Student: The target is a HAD family hydrolase from Saccharopolyspora: MPDDEFAALVQEEADGSPPRVFALVEEYGQREDCEIFAWGLEFGKRAAVFDLDGTLFARCASADGAHALFSRIRNVRLAWPSAAAPQPRG

The starting minibinder is: MSASQRRKLDIEKALLESAGIDVESLGFEDIVAKNEDAELSATISIEADPDTGRITYIFELRDGDNTLIRTVTVTQ

Where do they meet?

Tutor: The binder's first helix lies against the target's Phe37, Phe57, Leu69, Phe70 and Ile73, while its first strand pairs with the target's strand at Phe57 and Arg59. Charged target residues border this hydrophobic patch. All structures and outcomes here are a model's predictions, plausible but unmeasured. The best design so far is the template for each variant.

Student: Does K8L+S18E+I44N make this a better binder?

Tutor: No, it is predicted to be worse. In the template, Lys8 hydrogen-bonds to the target's Leu56 backbone, Ser18 rests on its Arg72, and Ile44 pairs with its Phe57. The variant has no reliable pose, so the loss can't be traced to one mutation.

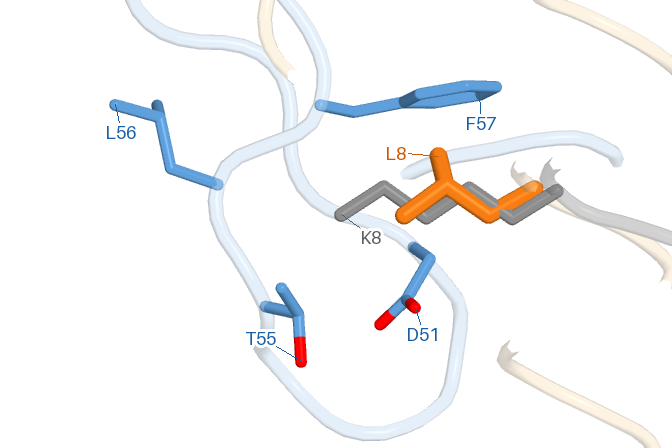
K8L near the target's Asp51, Thr55, Leu56 and Phe57, with the old side chain gray, the new one orange and target residues blue. Throughout, dashed lines are the polar contacts of just the one model drawn; the description keeps to bonds found in a majority of the models.

Student: Is the L15A variant worth pursuing for binding?

Tutor: No, it is expected to bind worse. Leu15 nestles among the target's Leu69, Phe70 and Ile73, and with alanine no convincing pose emerges. A methyl group is probably too small to fill that hydrophobic space.

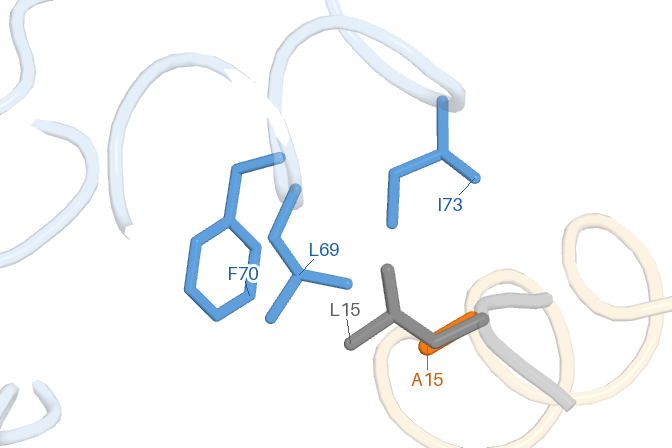
L15A beside the target's Leu69, Phe70 and Ile73.

Student: Evaluate R7Y+K8E+S45A: better binder, worse binder, or equivalent?

Tutor: Worse, by prediction, and the pose is uncertain. The original residues hydrogen-bond to the target's Phe37 backbone, Leu56 backbone and Arg59, respectively. Glu8 would also bring negative charge near the target's Asp51, which may contribute.

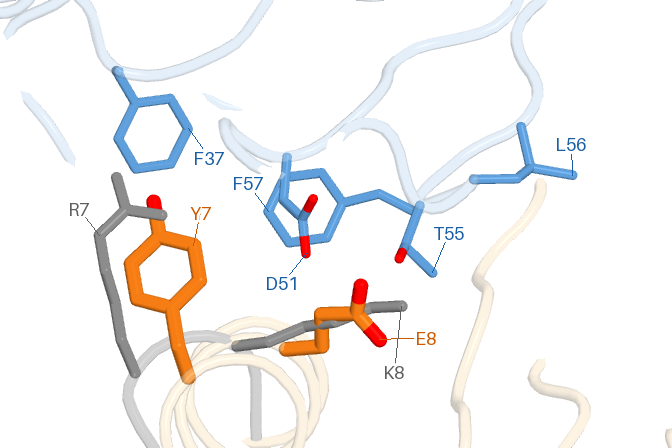
K8E and R7Y with the target's Phe37, Asp51, Thr55, Leu56 and Phe57.

Student: Tell me if K8L+E12V+E47Q compromises binding.

Tutor: No, predicted binding is intact, and the template stays. Leu8 keeps lysine's packing on the target's Phe57 but not its hydrogen bond. Val12 leaves Phe57, and Gln47 gives up a salt bridge to the target's Arg46. Those lost contacts seem dispensable here.

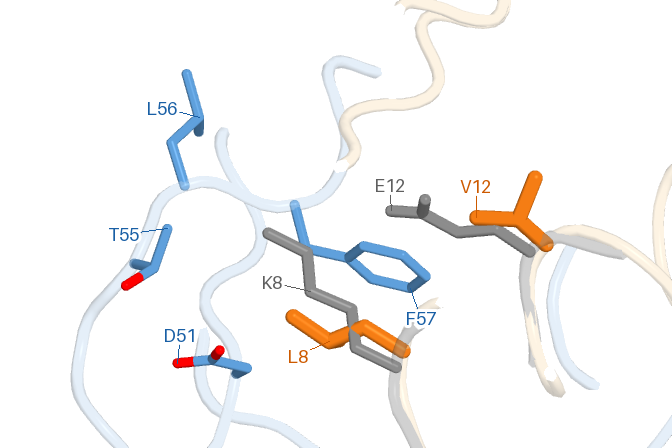
K8L and E12V with the target's Asp51, Thr55, Leu56 and Phe57.

Student: Does Q76W improve the binder?

Tutor: No, it is predicted to be no different. The binder's terminal Gln76 only grazes the target's Arg72, whereas tryptophan lies against it. Aromatic rings suit arginine, but this contact apparently adds little, and the mutation is not kept.

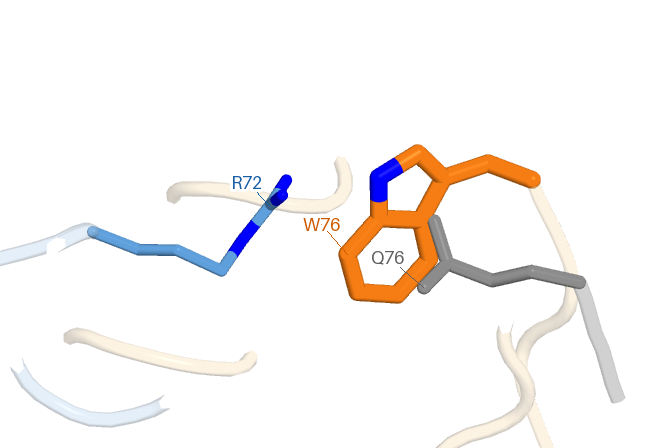
Q76W next to the target's Arg72.

Student: Is A14L+I46W+Q76Y worth pursuing?

Tutor: No, it is modelled as binding far worse, with no dependable pose. Ala14 sits against the target's Ile73, and Ile46 pairs with its Arg59 while touching Leu69. All three replacements are larger, so crowding is plausible, particularly from tryptophan within the paired strand.

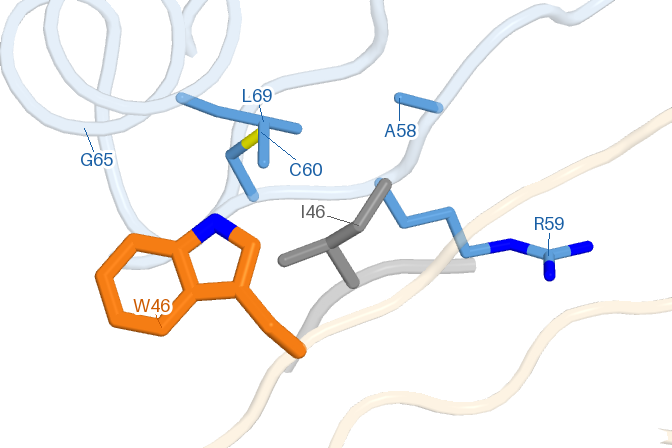
I46W among the target's Ala58, Arg59, Cys60, Gly65 and Leu69.

Student: Is I44V better, worse, or equivalent?

Tutor: Far better in the prediction, and it becomes the template. Ile44 pairs with the target's Phe57 and packs on Ala58, while Val44 only brushes Phe57 in a shifted pose. The binder's Arg7 now reaches the target's Glu26, Tyr28 and Glu35. Its Ser4 loses the target's Asp53, and its Lys8 trades Leu56 and Phe57 for salt bridges to Asp51 and Asp53. A smaller side chain may let the binder settle differently, though valine's own contacts don't explain the gain.

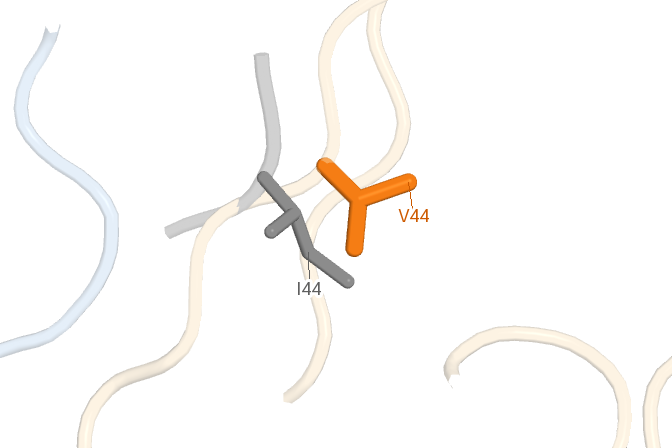
I44V, with the old binder laid onto the new pose and no target residue close enough to draw.

Student: Tell me whether S4A+K8R+A19V compromises binding.

Tutor: It doesn't; it strengthens predicted binding, and all three carry forward. Arg8 keeps lysine's salt bridges and adds packing on the target's Asp51, Thr55 and Phe57, as suits its broad, flat charged group. Ala4 and Val19 make only glancing contacts. The pose shifts again, taking the binder's Arg7 to the target's Phe37 backbone and Asp51. Arg8 is the likeliest contributor, but it isn't tested alone.

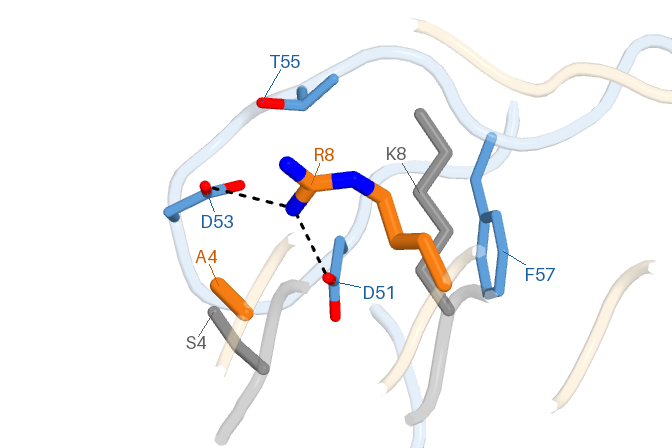
K8R and S4A with the target's Asp51, Asp53, Thr55 and Phe57, the old binder laid onto the new pose.

Student: Does R7H+I46F+Y57L make a better binder?

Tutor: No, the prediction is a worse one. His7 loses both of arginine's partners and just skims the target's Arg74. Phe46 preserves isoleucine's contacts, but the binder's Leu57 scarcely reaches the target's Leu69, where tyrosine packs. Its Arg8 also loses the target's Asp53. Shorter side chains at 7 and 57 could both be costly.

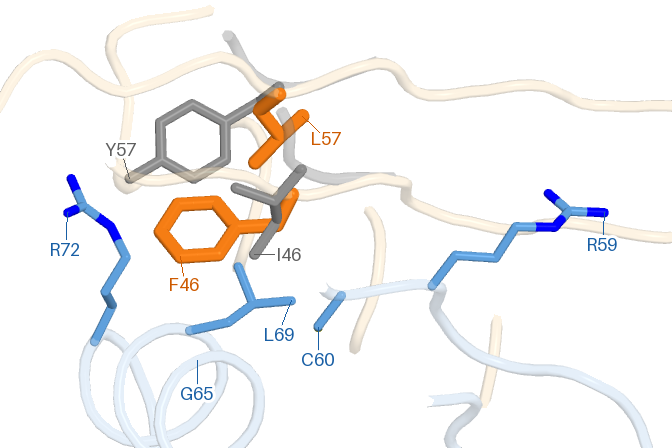
I46F and Y57L with the target's Arg59, Cys60, Gly65, Leu69 and Arg72.

Student: Is the R7K variant worth pursuing?

Tutor: No, it is expected to bind worse. Arg7 bonds to the target's Phe37 backbone and Asp51, while lysine finds no lasting partner. Salt bridges from the binder's Arg8 to Asp53 and Glu47 to Arg46 also vanish. Charge alone seems insufficient, and arginine's reach and forked hydrogen-bonding group probably matter.

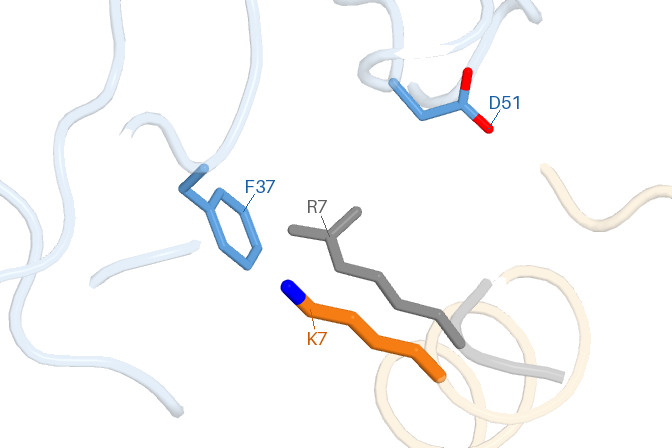
R7K beside the target's Phe37 and Asp51.

Student: Evaluate K13L+A48D+I58T: better, worse, or equivalent?

Tutor: Worse, as modelled. None of the original residues holds the target, and afterwards only Asp48 grazes its Ala61. Yet the binder's Arg7 loses the target's Asp51, and Arg8 loses Asp53. The local contacts don't explain this, so the effect may be indirect.

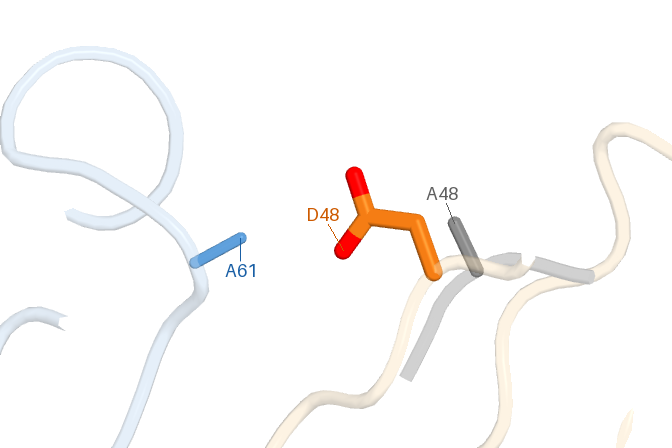
A48D near the target's Ala61.

Student: Tell me if A4V+R8Q+Y57L compromises binding.

Tutor: Yes, predicted binding is severely compromised. Val4 packs more fully on the target's Asp51 and Asp53, but neutral Gln8 cannot form salt bridges with them. It instead hydrogen-bonds to the target's Leu56 backbone and stays on Phe57. The binder's Leu57 again falls short of the target's Leu69. Leaving the acidic loop without Arg8 is a likely part of the cost.

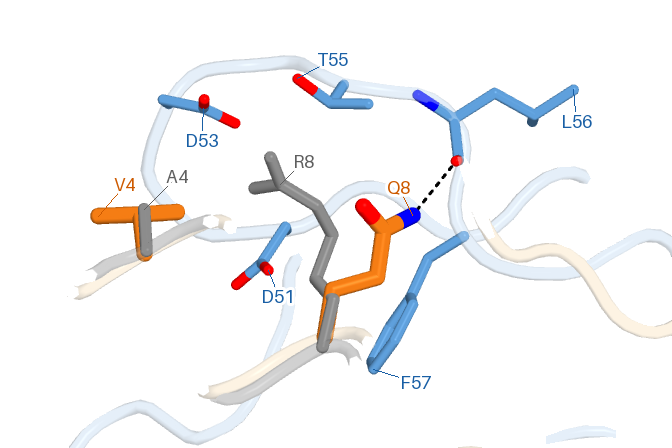
R8Q and A4V with the target's Asp51, Asp53, Thr55, Leu56 and Phe57.

Student: Does R7Y+R8K+A42G make it a better binder?

Tutor: No, a far worse one in the model. Tyr7 exchanges arginine's contacts for a hydrogen bond to the target's Arg74. Lys8 holds the target's Asp51 and Phe57 but misses Asp53 and Thr55. Gly42 touches as lightly as alanine, though glycine may loosen the strand. The result fits a preference for arginine at both 7 and 8.

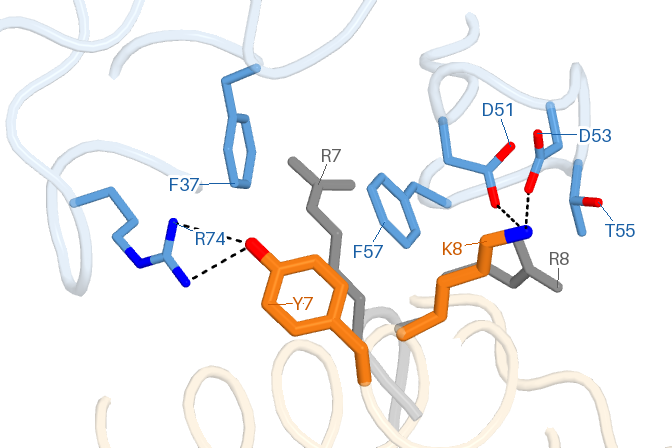
R8K and R7Y with the target's Phe37, Asp51, Asp53, Thr55, Phe57 and Arg74.

Student: Is V44Q+I46D+Y57W worth pursuing for binding?

Tutor: No, it is computed to bind worse. In the current template, Val44 pairs with the target's Phe57 and Arg59. Gln44 slides toward Cys60 and Ala61, losing the Phe57 pairing. Asp46 swaps strand pairing and hydrophobic packing for a salt bridge to the target's Arg46, while Trp57 covers its Cys60 and Leu69. The shifted binder also loses salt bridges at the acidic loop. Polar residues may pull this strand out of register.

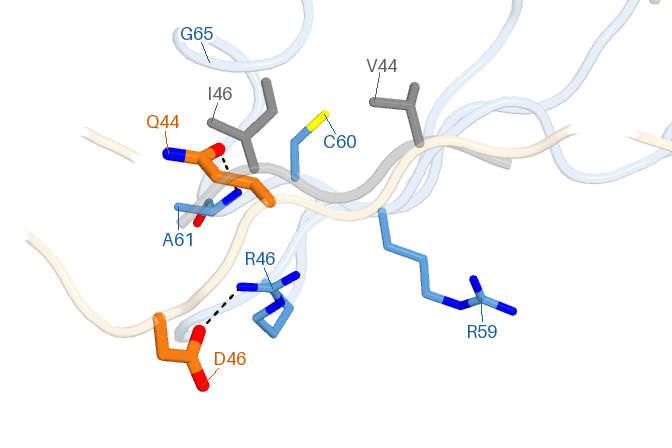
V44Q and I46D with the target's Arg46, Arg59, Cys60, Ala61 and Gly65, the old binder laid onto the new pose.

Student: How does I11L+A14Q+T67E compare: better, worse, or equivalent?

Tutor: A better binder by prediction, so it is the new template. Leu11 keeps the target's Phe37 and Phe57 and trades Phe70 for Ile73, while the binder's Leu15 gains Phe57. Gln14 rests on Ile73 as alanine does, and Glu67 makes no lasting contact. The helix may fit the hydrophobic patch more snugly, but the credit can't be divided.

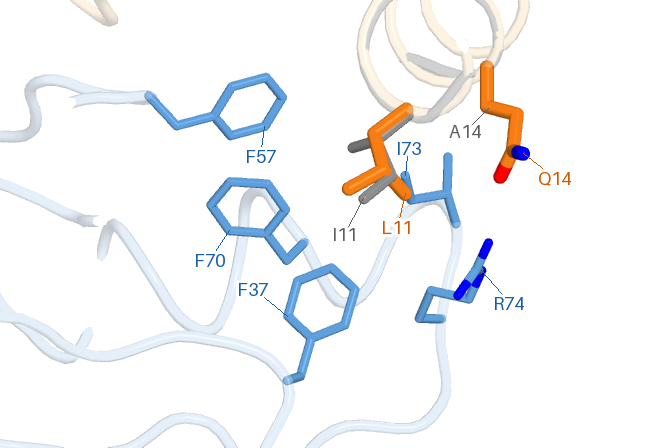
I11L and A14Q with the target's Phe37, Phe57, Phe70, Ile73 and Arg74.

Student: Tell me if Q14E+I46V+I55T compromises binding.

Tutor: It doesn't; predicted binding improves, and all three join the template. Glu14 stays on the target's Ile73 and adds a salt bridge to Arg74. Val46 keeps the Arg59 pairing and Leu69 packing, and picks up Cys60. Position 55 stays clear of the target. The new charge pair and a compact strand residue could both help.

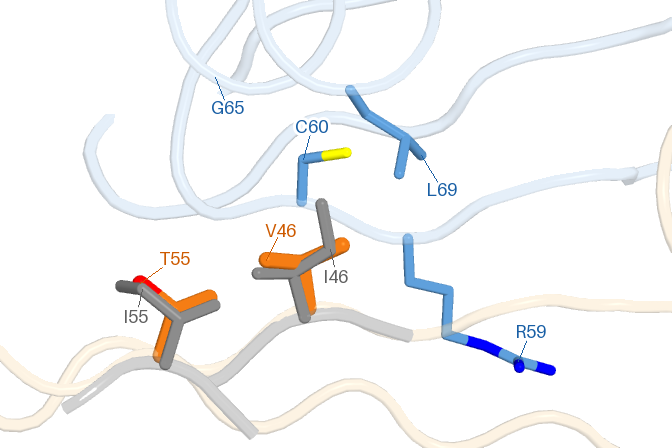
I46V and I55T with the target's Arg59, Cys60, Gly65 and Leu69.

Student: Does E12V+E14Y+S18Y make this a better binder?

Tutor: No, it is expected to be worse. Val12 gains packing on the target's Phe57, but Tyr14 loses the Arg74 salt bridge while staying on Ile73. Tyr18 still contacts the target's Arg72, though without Ser18's backbone hydrogen bond. The added bulk apparently fails to make up for those polar links.

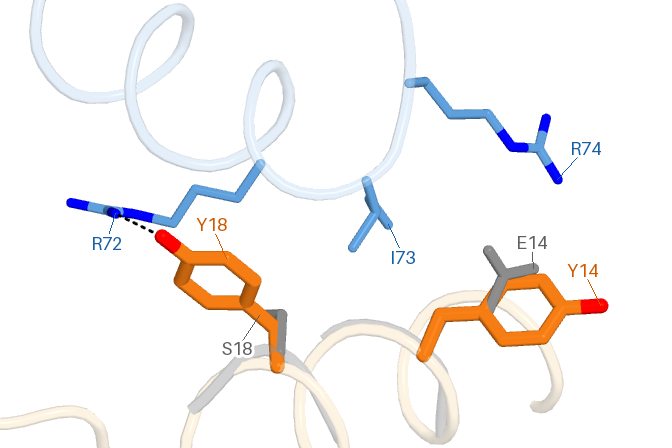
S18Y and E14Y with the target's Arg72, Ile73 and Arg74.

Student: Which design is best overall?

Tutor: The one carrying S4A+K8R+I11L+A14E+A19V+I44V+I46V+I55T+T67E, predicted to bind far better than the start, with a confidently modelled interface: MSAAQRRRLDLEKELLESVGIDVESLGFEDIVAKNEDAELSATVSVEADPDTGRTTYIFELRDGDNELIRTVTVTQ

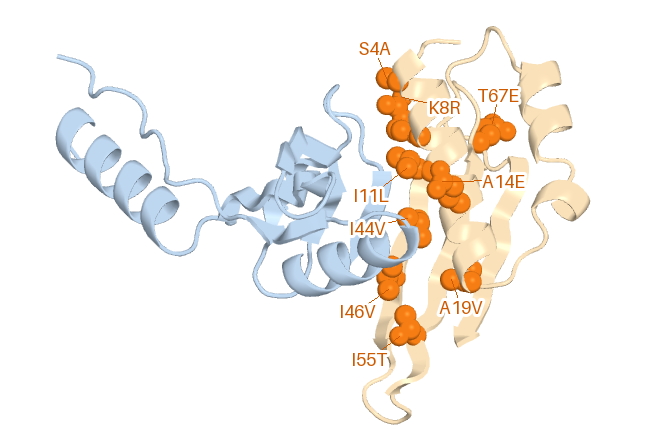
The whole final complex, target pale blue and binder pale orange, with side chains that differ from the start as orange spheres.

Student: What does this target want from a binder?

Tutor: The predictions favor a helix with a hydrophobic center and charged flanks. The binder's Leu11 and Leu15 cover the target's patch of Phe37, Phe57, Leu69, Phe70 and Ile73. On one side, arginines at 7 and 8 engage the target's Asp51 and Asp53. On the other, Glu14 pairs with its Arg74, and a small, polar Ser18 bonds to its Arg72.

They also favor a strand that pairs along the target's Phe57 to Arg59, with compact valines at binder positions 44 and 46 and Ser45 bonding to Arg59. The binder's aromatic Tyr57 links the target's Leu69 and Arg72.

They argue against shrinking Leu15 or replacing Arg7, even with lysine. More tentatively, since these changes come in groups, avoid giving up Arg8 or Glu14, shortening Tyr57, or putting bulky or polar side chains at 44 and 46.